Mutating a minibinder against the leucine-responsive regulatory protein

The target was the bacterial leucine-responsive regulatory protein: MDELLTILQENARTSLEDIARMLRSTPEAVAARIAEYEKNGTIRGYRALVNEDLLQQDNVTAVIEVRVQPEREGGFDRIARRISGFPEVVNMYLMSGKYDLLLFVEGKNLREVASFVSERLSTLDGVLSTGTHFMLKTYKQDGVLMDGDKVDERLQISP

The starting binder was: GDSIMIELDEIIKAAREEVLKRFNELLNYDDRDEVSEALRELKEIFEKNGVSVEEFKAFIKYFLKLMGFDKDSPVYKRVAKALKKI

This is the structural model for those sequences.
């Protein structure tokens, strides 16, 4: 993997000047490389990893195992594209094994998640069955510890 | 809306992890003894929060319908049968 991408994956707030120093490059060259990755879609976006436990949020996340009827052409892509259009779905993966898709669905409360499952997901043509598991607690997400009050030192900017 | 649903939101705020854990067990366990235990644990939590046994039983049936399980589904039948023993 390109070292620039590795640096951004660990801390996307690393300054151009710091990145340039790390790579023995210039801030202008680093900015151009980042701009090209954004333009060509290698970098799909940026987002903060938030410890929602510290915000006292009432959000509910469900992990949903979905079995689907594969279509004659394109296999799982059409149904995955349809499901990915729902803003409640925050992650979706094609899986091997006893189910085909693994979804992470977020709602403001239990009722909202339950309604999504029963009214929108389970009613789709090609969805054969769903298995719903409410997420109890997040310990680690994308390599970042979310449990407790500790701040991950990898996110801090060093002088 | 419904007073039962207002009580649910308050109960989840008070005992979030335990309540969600027991709901997972109701939805995903097929062993009648395990389902019965999950219901007893939920009943205790609901009673501590001022919900009568009759209100609790009505809520569990409503929750299953909200999740899309009707009276013909195996999940609904298993849970409803266990509710009669409580």
């Amino acid at each position: 993997m390109d070292e620039l991408l590795t640096i951004l994956q660990e801390n996307a707030r690393t300054s151009l000047e710091d990145i340039a120093r790390m790579l023995r490059s210039t801030p202008e060259a680093v900015a151009a490389r980042i701009a090209e990755y954004e333009k060509n879609g290698t970098i799909r976006g940026y987002r903060a990893l938030v410890n929602e436990d510290l915000l006292q949020q009432d959000n509910v996340t469900a992990v949903i195992e979905v079995r689907v009827q594969p279509e004659r052409e394109g296999g799982f892509d059409r149904i995955a594209r349809r499901i990915s259009g729902f803003p409640e779905v925050v992650n979706m993966y094609l899986m091997s094994g006893k189910y085909d898709l693994l979804l992470f669905v977020e709602g403001k409360n239990l009722r909202e998640v339950a309604s999504f499952v029963s009214e929108r997901l389970s009613t789709l043509d090609g969805v054969l069955s769903t298995g719903t598991h409410f997420m109890l607690k997040t310990y680690k997400q994308d390599g970042v510890l979310m449990d407790g009050d500790k701040v991950d030192e990898r996110l801090q900017i060093s002088p | 809306g419904d007073s039962i649903m207002i009580e649910l939101d308050e109960i989840i705020k008070a005992a979030r992890e335990e309540v969600l854990k027991r709901f997972n067990e109701l939805l995903n366990y097929d062993d009648r003894d395990e389902v019965s235990e999950a219901l007893r644990e939920l009943k205790e939590i609901f009673e501590k929060n001022g919900v009568s046994v009759e209100e609790f039983k009505a809520f569990i049936k409503y929750f299953l319908k909200l999740m899309g399980f009707d009276k013909d589904s195996p999940v609904y039948k298993r849970v409803a049968k266990a509710l009669k023993k409580i």

All structures and effects on binding were predicted by computer, and none was measured.

1. The first candidate changed R to F at position 16 and N to M at position 24 of the starting binder, its parent. R16 had hydrogen-bonded to the backbone of target N59, while N24 had lain against target H133 and F134 and bonded to the F134 backbone. Per the model, binding fell far below the parent's. No reliable complex emerged, plausibly because neither new side chain could donate those hydrogen bonds.

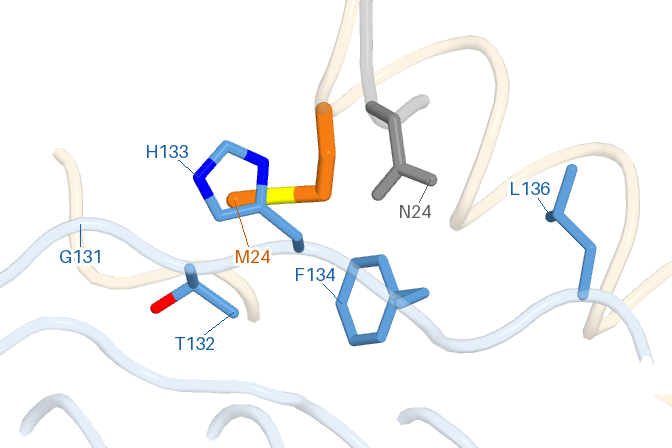
N to M at position 24, overlaid on the parent's pose near target H133 and F134, with the old side chain gray, the new one orange and target residues blue. These views use one predicted model apiece and draw its polar contacts as dashes; some don't hold up in repeat predictions, and the text doesn't count them.

2. The next candidate changed N to Q at position 24 and L to W at position 27. N24 had bonded to target F134, and L27 had only grazed target T132 and F134. The predicted consequence for complex formation was a large loss. The binder could not be placed with confidence. Glutamine may have overreached the backbone bond, or tryptophan may have crowded the target strand.

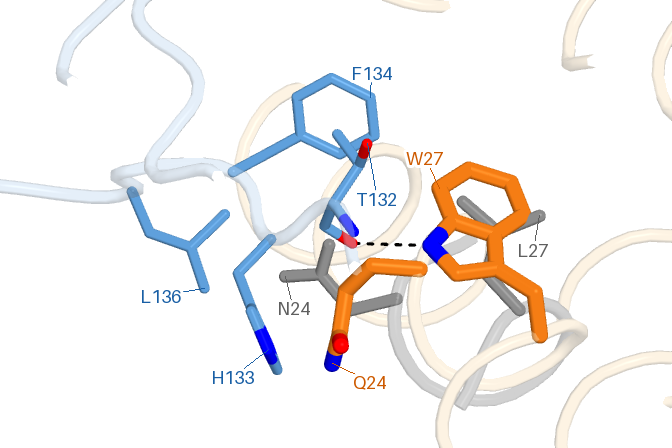
N to Q at position 24 and L to W at position 27, beside target T132, H133 and F134.

3. R to N at position 16 was paired with L to M at position 20. R16 had reached the backbone of target N59, and L20 had rested on target F134. Modeling suggested that the binder lost much of its affinity. Its position on the target became uncertain, perhaps because asparagine, though polar, lacked arginine's reach, or because methionine fitted the aromatic ring less well.

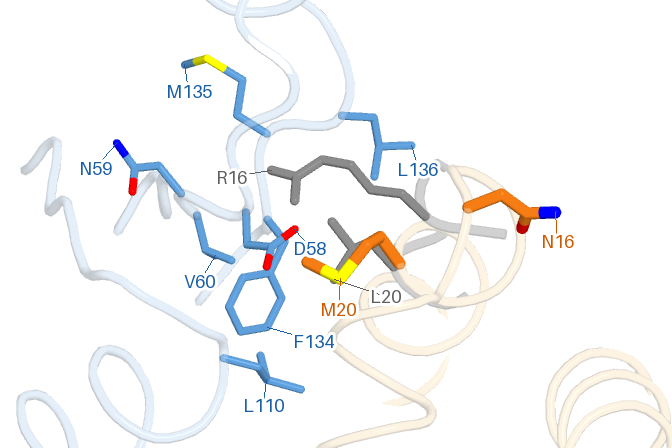
R to N at position 16 and L to M at position 20, near target N59 and F134.

4. I to A at position 12 and F to L at position 23 shrank two side chains. Both had contacted target L110, and F23 had also met target F134. The substitutions were roughly neutral for predicted affinity, and the parent was kept. Binder A12 had no lasting contact and L23 only brushed target L110, suggesting that bulk at these positions was dispensable.

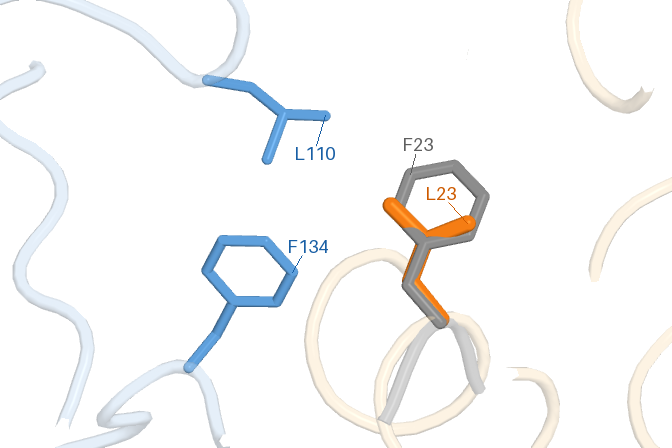
F to L at position 23, with target L110 and F134.

5. This candidate carried R to W at position 16 and L to S at position 66. R16 had bonded to target N59; L66 had lain against target R111 and A114, its backbone bonding to target S118. The interface was expected to become far weaker. No dependable arrangement was found. Losing either arginine's hydrogen bond or leucine's nonpolar surface could have been responsible.

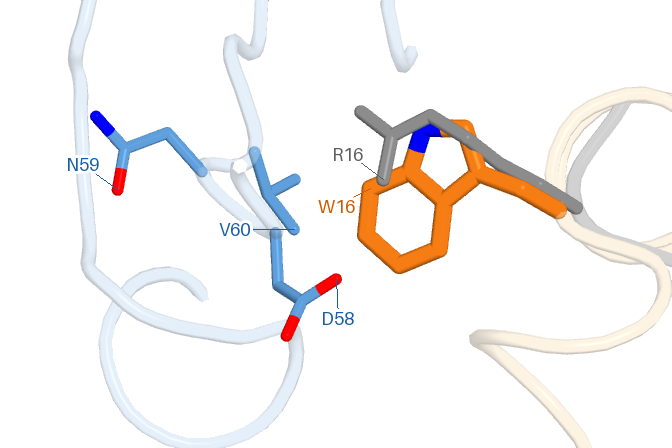
R to W at position 16, near target D58, N59 and V60.

6. E to K at position 17 came with M to R at position 67. E17 had touched target L136, and M67 had nestled among target A114, T132 and F134. In short, the prediction was much worse. The complex was poorly defined, possibly because arginine brought a charge into a largely nonpolar patch, although the two mutations were not separated.

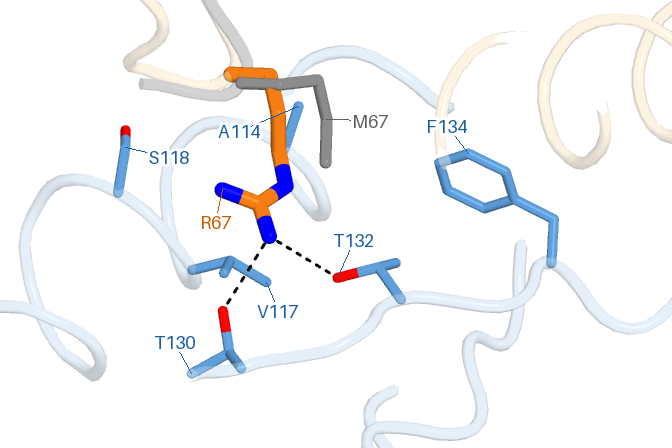
M to R at position 67, among target A114, T132 and F134.

7. L to I at position 20 and K to F at position 21 altered residues that had contacted target F134 and L136, respectively. Computed binding moved sharply downward from the parent's. No trustworthy contacts could be assigned. Both replacements were hydrophobic, so shape may have mattered: isoleucine branches near the backbone, and phenylalanine is broader and stiffer than lysine.

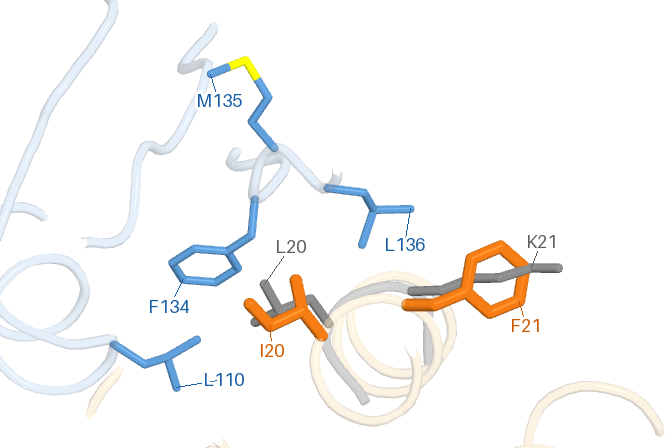
L to I at position 20 and K to F at position 21, with target F134 and L136.

8. N to T at position 24 was combined with L to T at position 27. N24 had engaged target H133 and F134, while L27 had skimmed target T132 and F134. For complex formation, the modeled result was a heavy loss. The binder found no convincing placement. Threonine may have been too short for the backbone bond, and two beta-branched residues may have unsettled the helix.

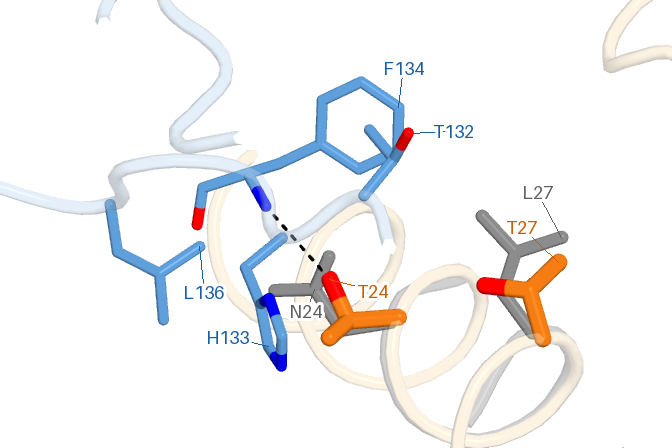
N to T at position 24 and L to T at position 27, beside target T132, H133 and F134.

9. D to E at position 9 and K to R at position 21 preserved both charges. D9 had scarcely reached target N109, and K21 had rested on target L136. Modeling suggested that the binder gained affinity, and this candidate became the parent. E9 lay against target N109 and hydrogen-bonded to the backbone of target L110, while R21 still met target L136. Glutamate's extra reach was a likely reason, though arginine may have contributed.

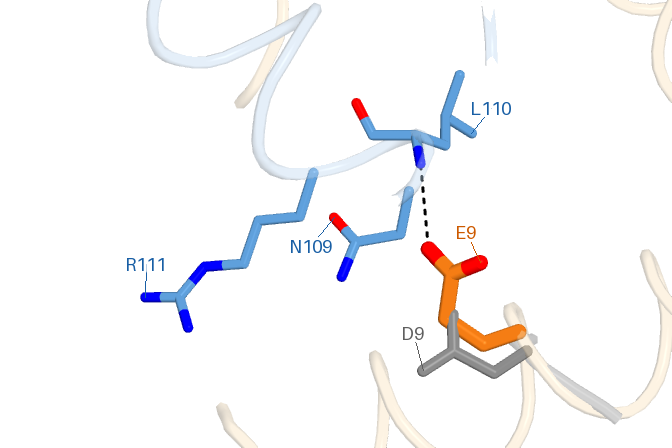
D to E at position 9, with target N109, L110 and R111.

10. M to D at position 5 and I to V at position 12 replaced residues that had touched target R111 and L110, respectively. The substitutions enhanced predicted affinity, and both were carried forward. D5 formed a salt bridge with target R111, while V12 only grazed target L110. Binder D2 lost its own bridge to that arginine, and binder L27 lost packing against target F134. The new charge pair may have outweighed these losses.

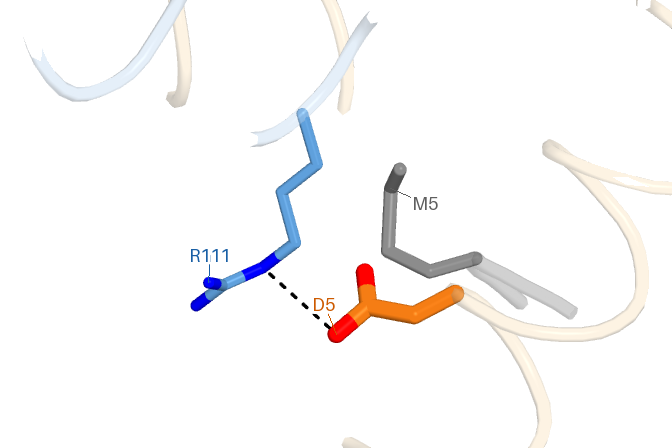
M to D at position 5, beside target R111.

11. The next mutations were R to M at position 16 and R to L at position 21. R16 had bonded to the backbone of target N59, and R21 had contacted target L136. The modeled interface became far weaker than the parent's. L21 kept its contact, whereas M16 leaned on target D58 without a hydrogen bond. That missing bond again seemed a probable cause.

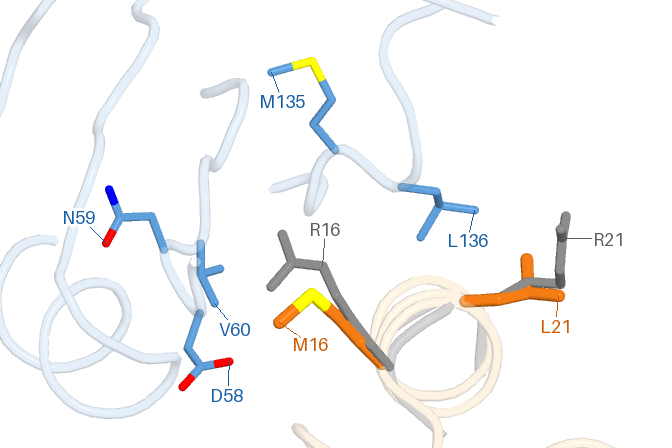
R to M at position 16 and R to L at position 21, near target D58, N59 and L136.

12. L to M at position 66 accompanied M to K at position 67. L66 had met target R111, A114 and S118, and M67 had met target A114, T132 and F134. Put briefly, predicted binding was far worse. No reliable complex was obtained. As in candidate 6, a positive charge at position 67 may have been costly to bury, but again a second mutation shared the suspicion.

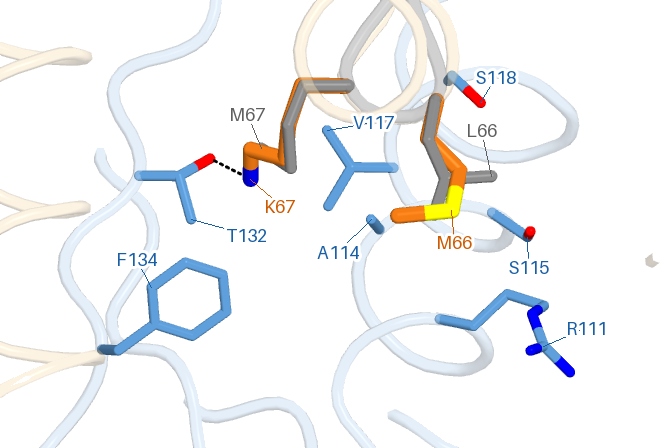
L to M at position 66 and M to K at position 67, with target R111, A114, T132 and F134.

13. E to D at position 25 and F to Y at position 69 involved residues with no persistent target contact. According to the model, binding moved downward relative to the parent. Neither new residue engaged the target, so the contacts did not explain the decline. An effect on the binder's own fold was possible, since aspartate suits helices less well than glutamate.

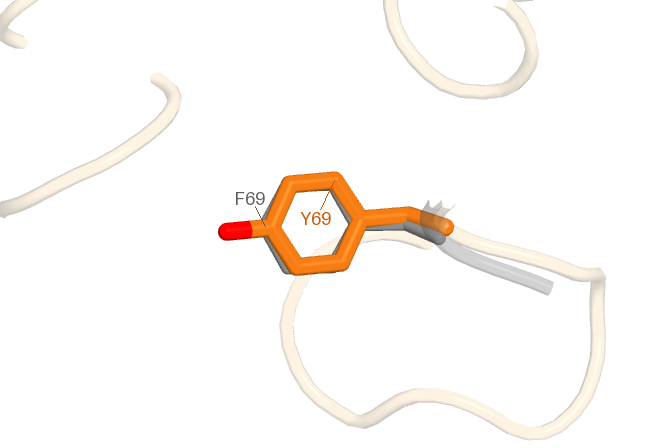
F to Y at position 69, with no target residue close enough to draw.

14. This candidate changed D to E at position 5 and N to H at position 28. D5 had paired with target R111, and N28 had hydrogen-bonded to target H133 and the backbone of target T132. The computed effect on complex formation was negligible, and the parent stayed. E5 kept the salt bridge; H28 kept both bonds and also touched target G131. Preserving the polar interactions apparently sufficed.

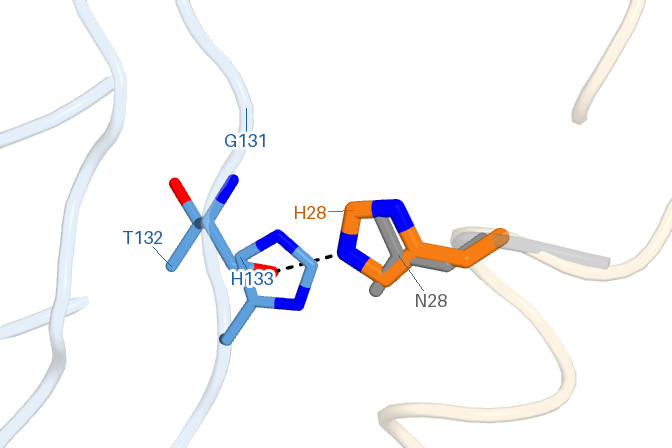
N to H at position 28, with target G131, T132 and H133.

15. R to F at position 16 was joined by L to Y at position 66. R16 had bonded to target N59, and L66 had contacted target R111, A114 and S118. Modeling indicated a large loss of affinity. F16 merely brushed target D58, N59 and V60. Y66 lay against target A114 and S115 and kept the backbone bond to target S118, while binder L20 gained contact with target L110. The new packing apparently could not replace what arginine and leucine had supplied.

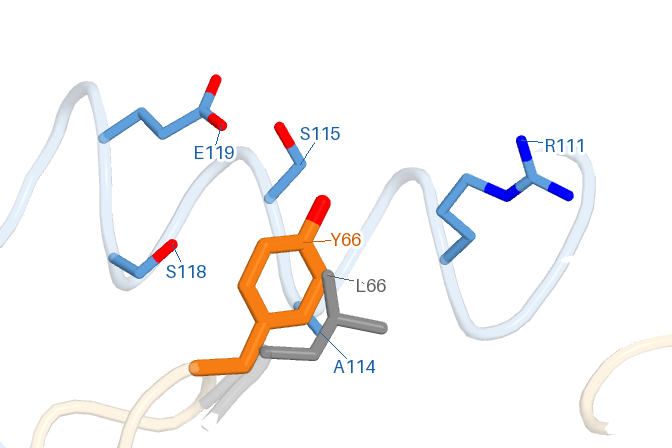
L to Y at position 66, near target A114, S115 and S118.

16. E to R at position 17 was made together with F to L at position 59. E17 had touched target L136, whereas binder F59 had no regular partner on the target. The substitutions raised predicted affinity, making this candidate the parent. R17 lay against target K137 despite their like charges, and binder L59 stayed off the interface. These contacts offered no clear explanation, and neither mutation could be credited alone.

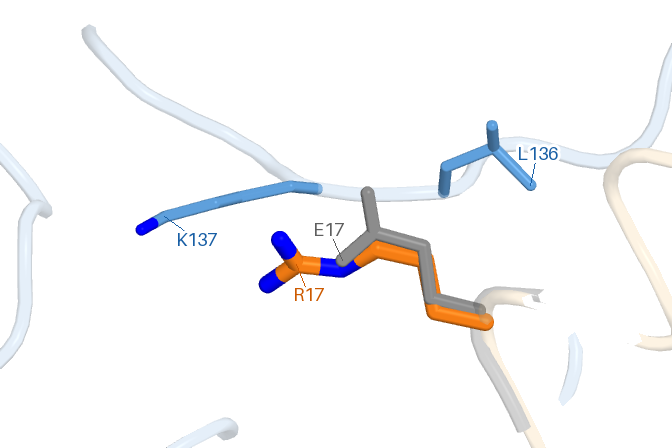
E to R at position 17, beside target L136 and K137.

17. R to E at position 17 was tried with N to M at position 24. R17 had adjoined target K137, and N24 had held target H133 and the F134 backbone. The interface was predicted to become much weaker. The binder's placement was unresolved. Because E17 had been tolerated in earlier parents, the loss of asparagine was the likelier cause.

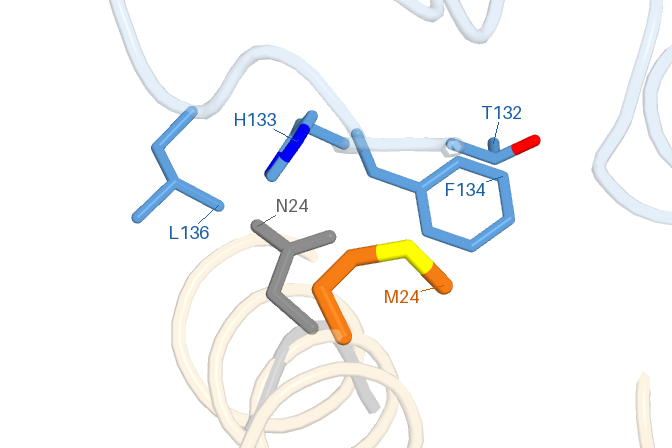
N to M at position 24, overlaid on the parent's pose near target H133 and F134.

18. R to I at position 21 came with N to Q at position 24. R21 had rested on target L136, and N24 had bonded to the backbone of target F134. Summed up, the computed result was much worse. I21 retained its contact, but Q24 hardly reached target H133 and F134. Binder E9 and F23 lost packing against target L110 and F134, respectively, and R17 no longer held its charge near target K137. Glutamine's extra length may have broken the backbone bond and shifted the binder.

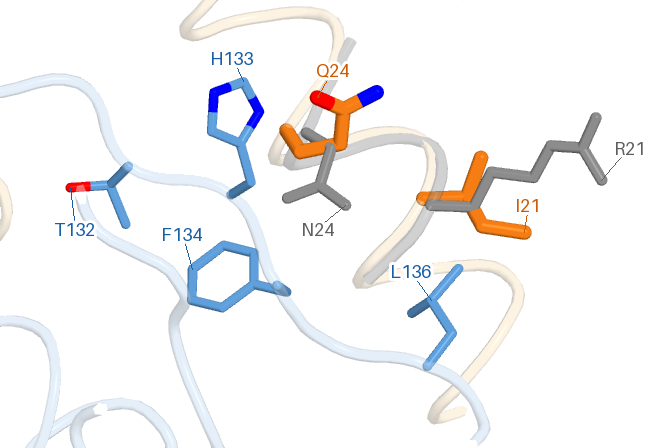
R to I at position 21 and N to Q at position 24, with target H133, F134 and L136.

The best design was candidate 16, which had a confidently modeled interface and was predicted to bind far better than the start. It carried M to D at position 5, D to E at position 9, I to V at position 12, E to R at position 17, K to R at position 21 and F to L at position 59.

Its sequence was: GDSIDIELEEIVKAARREVLRRFNELLNYDDRDEVSEALRELKEIFEKNGVSVEEFKALIKYFLKLMGFDKDSPVYKRVAKALKKI

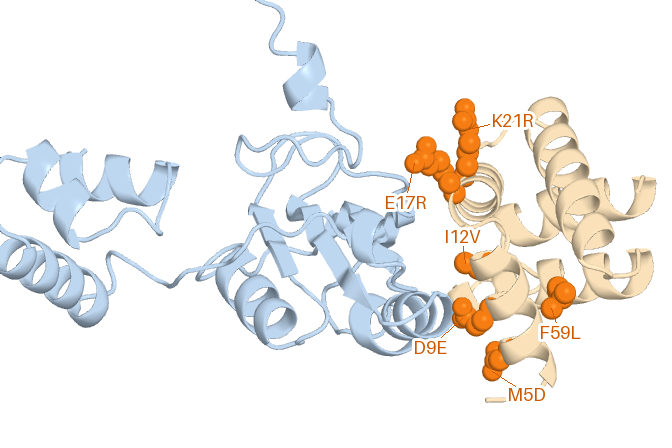
The whole final complex, with the target pale blue, the binder pale orange and side chains that differ from the start as orange spheres.

The predictions favored a binder that combined hydrogen bonds to the target's backbone with hydrophobic cover for target L110 and F134. Binder R16 bonded to the backbone of target D58 and N59, and binder N24 to that of target F134. Every candidate replacing either fared far worse, though each carried two mutations. Glutamate at position 9 reached the backbone of target L110 and R111. Either acidic residue at position 5 paired with target R111, and asparagine or histidine at position 28 suited target T132 and H133.

The favored hydrophobic face kept binder L20, L66 and M67, while positions 12 and 23 tolerated smaller nonpolar side chains. Binder L8 and F63 added packing and K13 formed a salt bridge with target D58, but these were never varied. Arginines at positions 17 and 21 met target K137 and L136, with their individual value unresolved. The predictions argued against replacing R16 or N24, even with other polar residues, and more tentatively against a positive charge at position 67 or reshaping the leucines at positions 20 and 66.